The target is a DUF7480 domain-containing protein from Mixta.

Target sequence, possibly a single domain: MRFRQLVTVMAVTMALTACEGKTLSLYSAKIKTFNNQVCVMIDAKKGEYLNMLEISSSDEKETFFRRYFSSQESETIPLTADTCVPVFNYPFREGYAYGVMISTMFKGAGQNGGRNFVASFTLYRAGGELSATSL

Starting nanobody, numbered sequentially along the chain: QVQLQESGGGLVQSGGSLRLSCAASRNISSFYLTGWYRQAPGNQRELVASIYKQGVTEYVDSVKGRFTISRDIAENTVYLQMNSLNPEDTAVYYCKGIEVTSDPVPHYWGKGTQVTVSS

Folding the sequences together gives this model.
Amino acid sequence: MRFRQLVTVMAVTMALTACEGKTLSLYSAKIKTFNNQVCVMIDAKKGEYLNMLEISSSDEKETFFRRYFSSQESETIPLTADTCVPVFNYPFREGYAYGVMISTMFKGAGQNGGRNFVASFTLYRAGGELSATSL
Amino acid sequence: QVQLQESGGGLVQSGGSLRLSCAASRNISSFYLTGWYRQAPGNQRELVASIYKQGVTEYVDSVKGRFTISRDIAENTVYLQMNSLNPEDTAVYYCKGIEVTSDPVPHYWGKGTQVTVSS
Repeated sequence: MRFRQLVTVMAVTMALTACEGKTLSLYSAKIKTFNNQVCVMIDAKKGEYLNMLEISSSDEKETFFRRYFSSQESETIPLTADTCVPVFNYPFREGYAYGVMISTMFKGAGQNGGRNFVASFTLYRAGGELSATSL
Repeated sequence: QVQLQESGGGLVQSGGSLRLSCAASRNISSFYLTGWYRQAPGNQRELVASIYKQGVTEYVDSVKGRFTISRDIAENTVYLQMNSLNPEDTAVYYCKGIEVTSDPVPHYWGKGTQVTVSS
């Protein structure tokens, strides 16, 4: 047995919708691999910046990663559609499933002006190359 | 522990051009983003132009088509070519770098260079 059968579909949905009586808009993040690294991409819009990053893994040894980021003008991390969202050297490894959630905000918008992006995927190696399959 | 040093500011007439430089004390190719911000008196500091690690550039609408951000990796320098300047471009211009390698996220700022556009 070379790979674990513990691939679990990461169900990030629905937990965010009922508790506060708010309408939640969820968007899809895209997963690509470049140079044996995971690249998380979103269709970011002008003025959009990183608010929160969450990464979960099917690997029982990995801790749940969640990090919030400053909204102070001089400390925001801007996002754009044509580059990878920072993942802060998260140790993605082949043979596991991952869930990623990205929360954003817009410059000048209120606290409810941001967007949420999710992706669930597995990582595997084919022909020596790291690859991702969306779940 | 990165030092950023701006140069190239000064006084210029409306319609003129300036080229700002930002020299970094070490490798800029590893930064998630390098860019230029500006702050006029009484205003908040605002983004002007950025260049991301993969080479993608972005501009605030008010400078699009007039300003060009670029970099020279070998010289560890980021540039802002400013053309068709008008008095509303008058501000202190700051170079910024963002590294996304640690907690907290390092944000590096230069000391700023004054640009004054006379009518």

Every structure and outcome here is a computed view of the interface, not a laboratory measurement.

The first step makes two swaps in the binder, Y52T and E58L, and the predicted binding outlook is strongly negative. In the starting CDR2, Y52 lies against target P78, L79, T80 and T83, while E58 hydrogen-bonds to target T80. The variant cannot be placed with confidence. Threonine covers much less surface than tyrosine and leucine's side chain cannot hydrogen-bond, so either swap could be responsible. The starting design remains the parent, the best design so far, on which the next step builds.

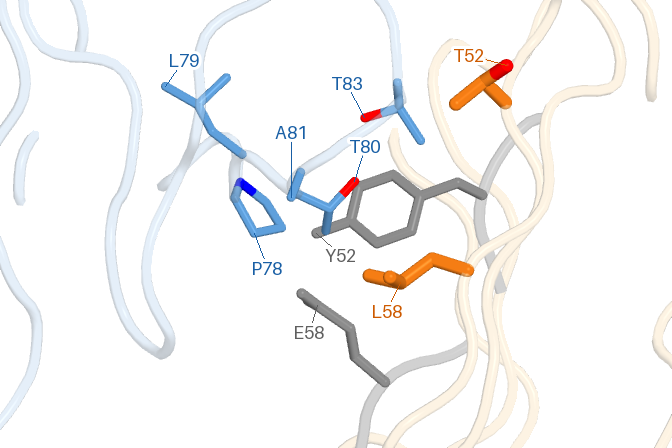
Y52T and E58L beside target P78, L79, T80 and T83, with old side chains gray, new ones orange and target residues blue. Here and below, any dashes link polar atoms that lie close in one sampled model; the text counts only contacts that most of the models share.

For Y52P with V105W, the computed result is much weaker binding. In the parent, CDR3 residue V105 sits among target F69, I77 and F88, and the variant has no reliable pose. Tryptophan may be too large for this hydrophobic patch, while proline removes the binder's Y52 ring and may distort CDR2.

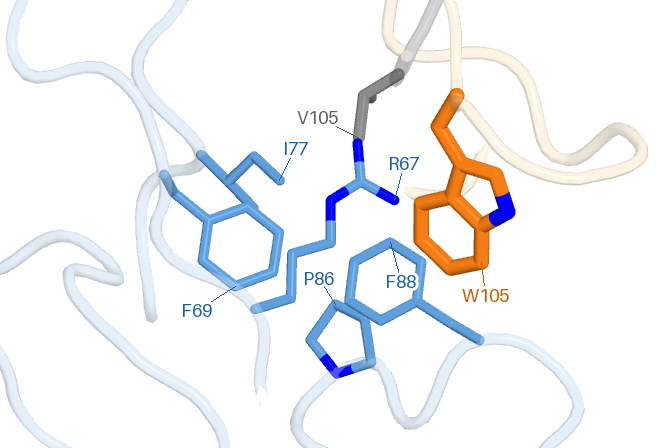
V105W with target F69, I77, P86 and F88.

With the parent as the baseline, H107Y sharply lowers predicted affinity. H107, in CDR3, rests against target E75 and hydrogen-bonds to its backbone. The longer tyrosine may be hard to accommodate in this parent, but the modelled complex is too uncertain to show why.

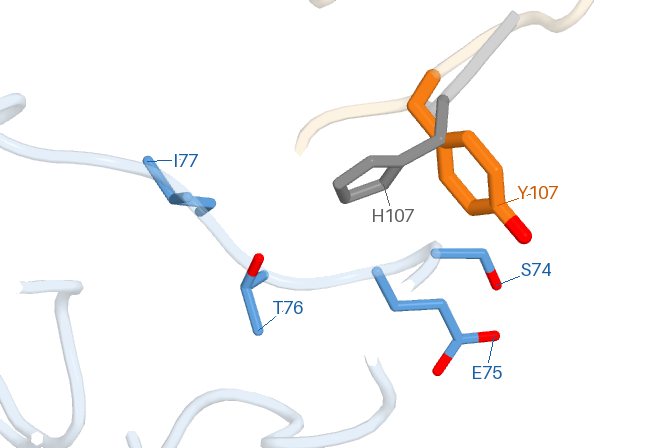
H107Y laid onto the parent's pose, near target S74, E75, T76 and I77.

Should V100L and D103R be made, recognition of the target is expected to deteriorate severely. In CDR3, V100 contacts target P86 and F88, and D103 forms a salt bridge with target R67. No dependable pose emerges after the swaps. Arginine would put a positive charge beside another, and leucine may crowd the valine's site, but their effects cannot be separated.

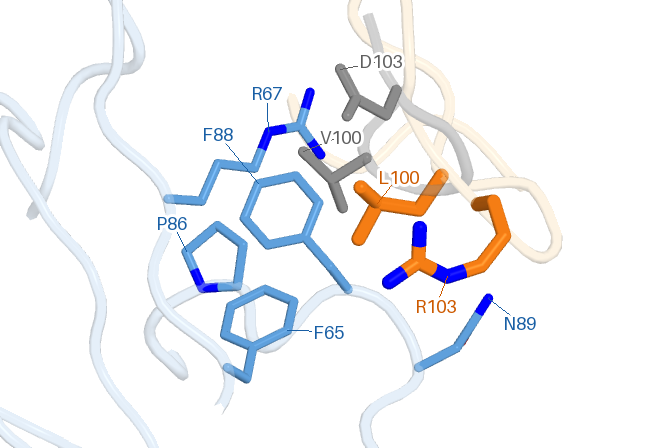
V100L and D103R laid onto the parent's pose, near target R67, P86 and F88.

For this binder, Q54E with D103Y is predicted to help binding. In CDR2, E54 keeps the glutamine's packing and hydrogen bond with target T83. Binder Y103 gives up the salt bridge but still lies against target R67, and it adds packing with F69 and a hydrogen bond to the Y68 backbone. Binder S102 loses its backbone hydrogen bond to target R67. The tyrosine's broader contact with this target strand plausibly outweighs the losses, although neither swap is tested alone. Both are carried into the new parent.

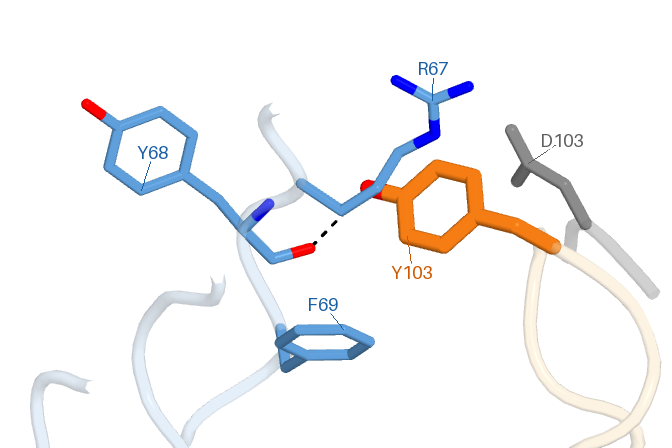
D103Y with target R67, Y68 and F69.

The next step tries H107Y on this parent, and the modelled binding outlook is strongly negative. The histidine still holds target E75 through packing and a backbone hydrogen bond, and replacing it again leaves the binder's placement uncertain. The swaps at binder positions 54 and 103 do not appear to make tyrosine acceptable here.

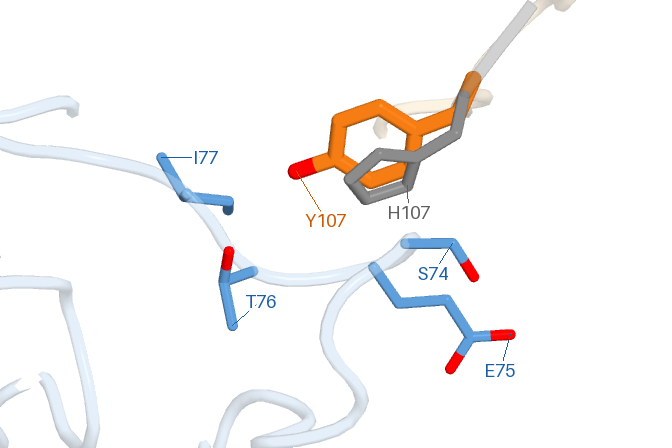
H107Y overlaid on the parent's pose, with target S74 through I77.

Computed for I98Q with S102L, binding to the target is far weaker. Both CDR3 residues are marginal contacts in the parent, with I98 grazing target T76 and P78 and S102 just reaching target F88. Such light contacts do not explain why the variant lacks a credible pose. One possibility is that the swaps disturb the shape of CDR3 itself.

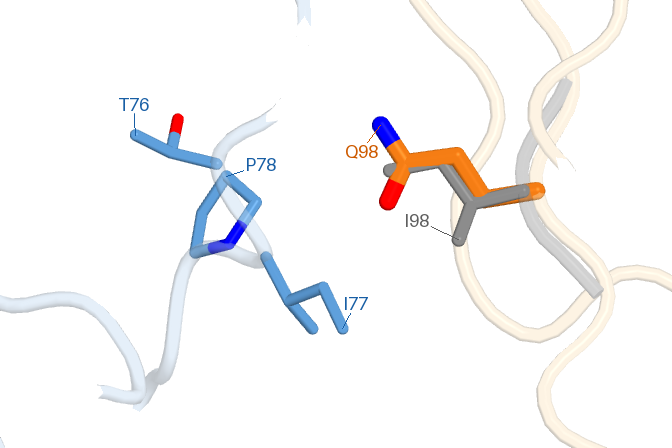
I98Q laid onto the parent's pose, near target T76, I77 and P78.

Relative to the parent, Y52R with K96S greatly lowers modelled affinity. The pair removes both the ring that covers the target loop around P78 and the CDR3 lysine that hydrogen-bonds to the backbone of target S74. The resulting complex is poorly defined. Arginine is probably a poor substitute for the ring, and serine may be too short to reach that backbone.

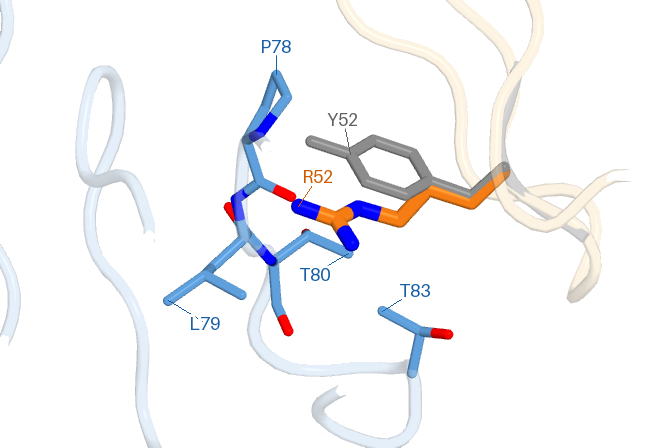
Y52R laid onto the parent's pose, near target P78, L79, T80 and T83.

If E54D is made, recognition of the target is predicted to deteriorate. Aspartate retains the charge, along with the packing and hydrogen bond to target T83, but binder Y52 no longer rests on target L79. The shorter side chain may have to shift CDR2 to keep its own contact, at the expense of the nearby tyrosine. The parent keeps E54.

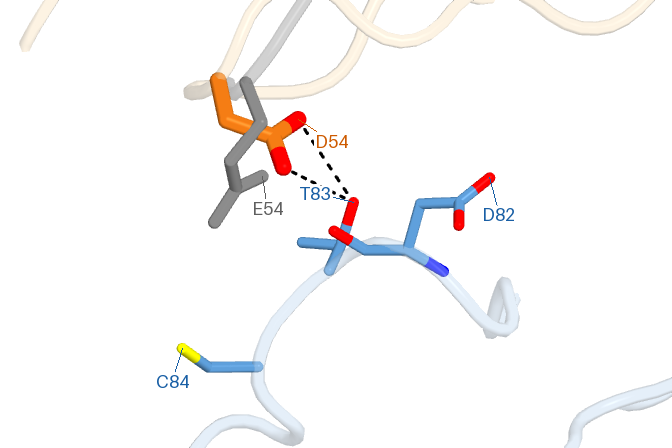
E54D with target D82, T83 and C84.

In this nanobody, L33W is expected to help binding. The CDR1 residue contacts target P78 both before and after the swap, and binder Y52 gains a hydrogen bond to the backbone of target L79. Aromatic rings stack well against proline, so the indole may cover P78 more fully and help seat the tyrosine. W33 joins E54 and Y103 in the parent.

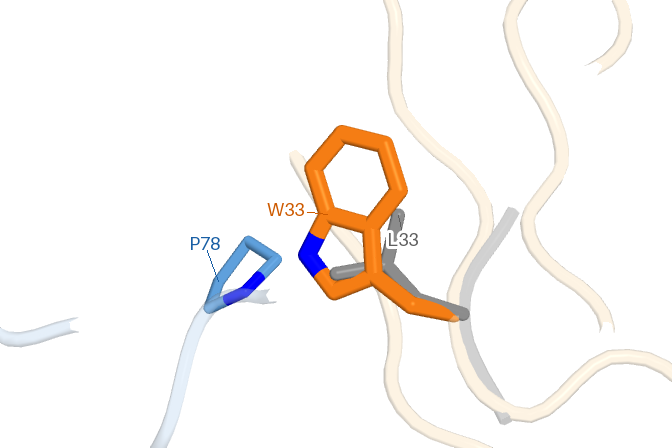
L33W with target P78.

For P106N, the predicted binding outlook is neutral. Neither proline nor asparagine makes a lasting contact with the target from this CDR3 position, which suggests that the loop can do without the proline's rigidity. The swap is not kept.

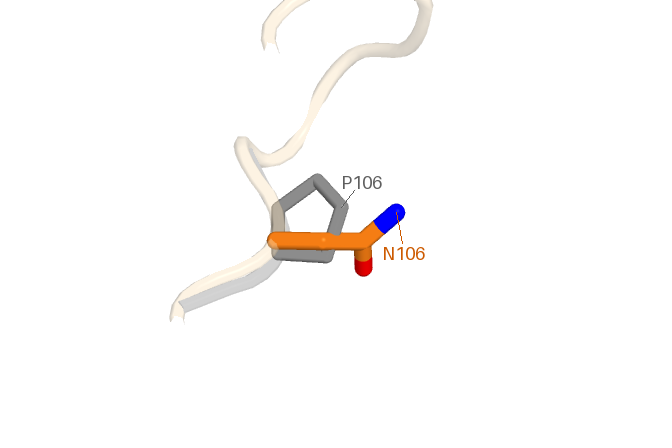
P106N, with no target residue close enough to be drawn.

For Y52R alone, computed binding is much weaker. The parent's tyrosine now combines its packing along target P78, L79, T80 and T83 with the bond to the L79 backbone, whereas the arginine variant has no trustworthy placement. This step isolates the position, and it agrees with the earlier threonine, proline and arginine variants in suggesting that these uncharged target residues favor an aromatic partner.

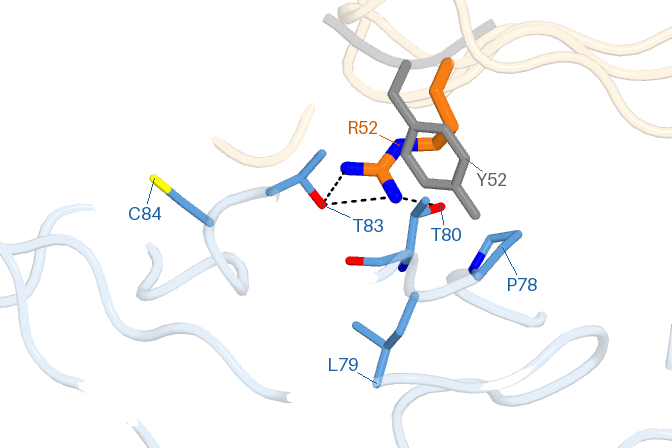
Y52R with target P78, L79, T80, T83 and C84.

Against the parent, P106N with H107Y keeps predicted affinity near baseline. Binder N106 makes no stable target contact, while Y107 reproduces the histidine's packing and backbone hydrogen bond at target E75. Binder T101 also gains a backbone hydrogen bond to target N89. Tyrosine can therefore fit here, perhaps because removing the proline relaxes CDR3 or because W33 steadies the interface. Both differ from the earlier H107Y steps, so the cause remains open. The parent is unchanged.

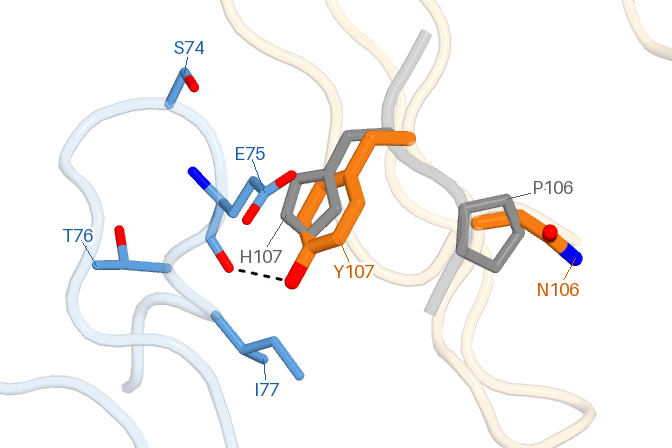
H107Y and P106N with target S74, E75, T76 and I77.

Should S29L be made, recognition of the target is expected to continue essentially unaltered. This CDR1 position has no persistent target contact with either side chain, so the added hydrophobic surface apparently finds no partner. Serine stays.

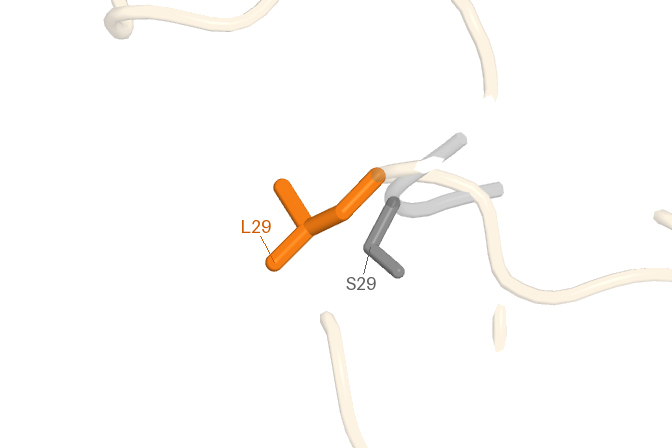
S29L, with no target residue within drawing range.

For this binder, Y32I with W33M is predicted to hinder binding severely. In the parent's CDR1, Y32 lies against target I77 and P86 and hydrogen-bonds to the backbone of P78, the proline that binder W33 also touches. The variant yields no convincing pose. The swaps remove both aromatic rings and the tyrosine hydroxyl, and any of these losses could contribute.

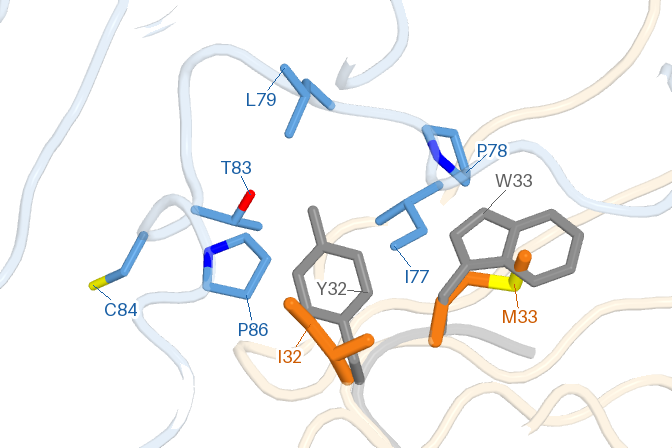
Y32I and W33M with target I77, P78, L79 and P86.

Pairing S29L with T34I gives a neutral modelled binding outlook. Neither CDR1 position engages the target consistently, before or after the swaps. Larger hydrophobic side chains seem to be tolerated here without adding anything, and neither is carried forward.

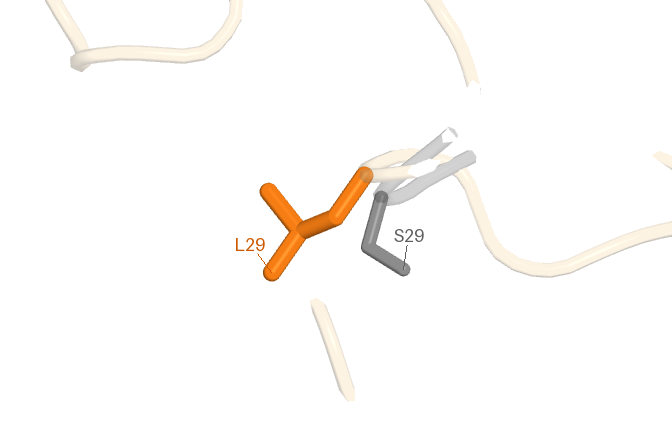
S29L from the paired swap, with no target residue near enough to show.

With the parent as the baseline, Y32L lowers predicted affinity by a wide margin. Leucine still touches target P86 but loses the packing with I77 and the hydrogen bond to the P78 backbone. Elsewhere in the binder, Y52 loses its bond to the target L79 backbone, framework D61 its salt bridge with target K46, and framework W109 its contact with target S74. These scattered losses suggest that Y32 helps set the orientation of the whole nanobody, and the parent retains it.

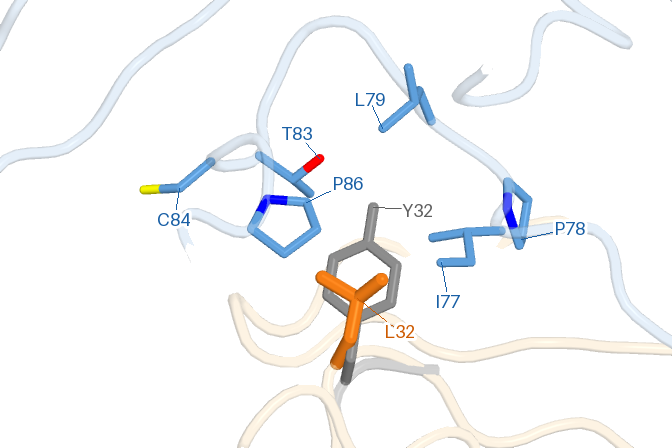
Y32L with target I77, P78, L79 and P86.

For V100L with V105K, the computed result is far weaker binding. Together, the parent's valines cover target F69, I77, P86 and F88, and the variant cannot be positioned reliably. Lysine would bring a charge into this hydrophobic patch, a likely penalty. V100L may also contribute, since it appears in another poor variant and is never tested alone.

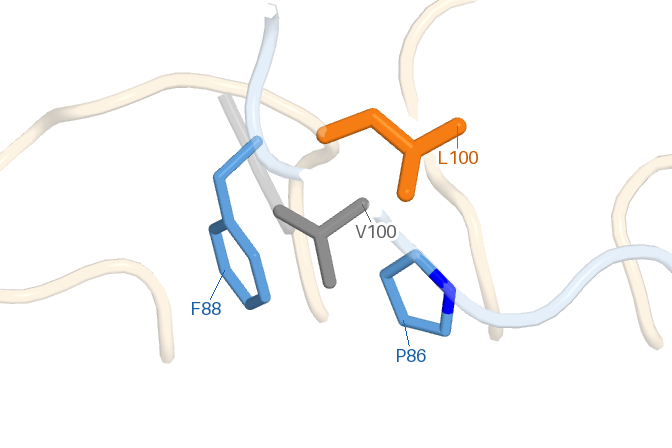
V100L with target P86 and F88.

The best design overall carries L33W, Q54E and D103Y. It has a confidently modelled interface and is predicted to bind far better than the starting nanobody.

Final sequence: QVQLQESGGGLVQSGGSLRLSCAASRNISSFYWTGWYRQAPGNQRELVASIYKEGVTEYVDSVKGRFTISRDIAENTVYLQMNSLNPEDTAVYYCKGIEVTSYPVPHYWGKGTQVTVSS

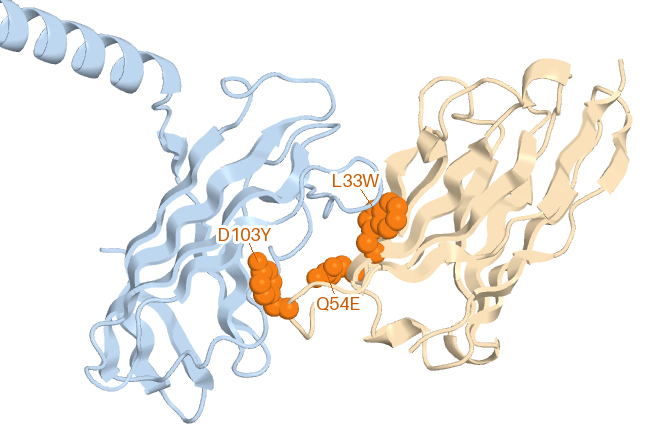
The final complex, with the target pale blue, the binder pale orange and the side chains from L33W, Q54E and D103Y as orange spheres.

The predictions favor aromatic side chains around the target loop containing P78. Binder positions 32 and 52 do best with tyrosine, which offers both broad packing and hydrogen bonding, and position 33 does better with tryptophan than with leucine. Next to target T83, binder position 54 prefers glutamate to the shorter aspartate.

In CDR3, the favored arrangement places Y103 along the target strand from R67 to F69, with compact hydrophobic valines at 100 and 105 against the patch around target F88. It also keeps the hydrogen bonds from binder E58 and K96 to target T80 and S74, respectively. The evidence for all of these positions comes from paired swaps. Histidine is the safer choice at binder position 107, where tyrosine is tolerated in only one context.

The predictions argue against replacing the tyrosines at 32 and 52 with non-aromatic residues and, less directly, against a positive charge facing target R67 or a bulky or charged side chain at binder position 105. Swaps without a steady target partner, at binder positions 29, 34 and 106, bring no predicted gain.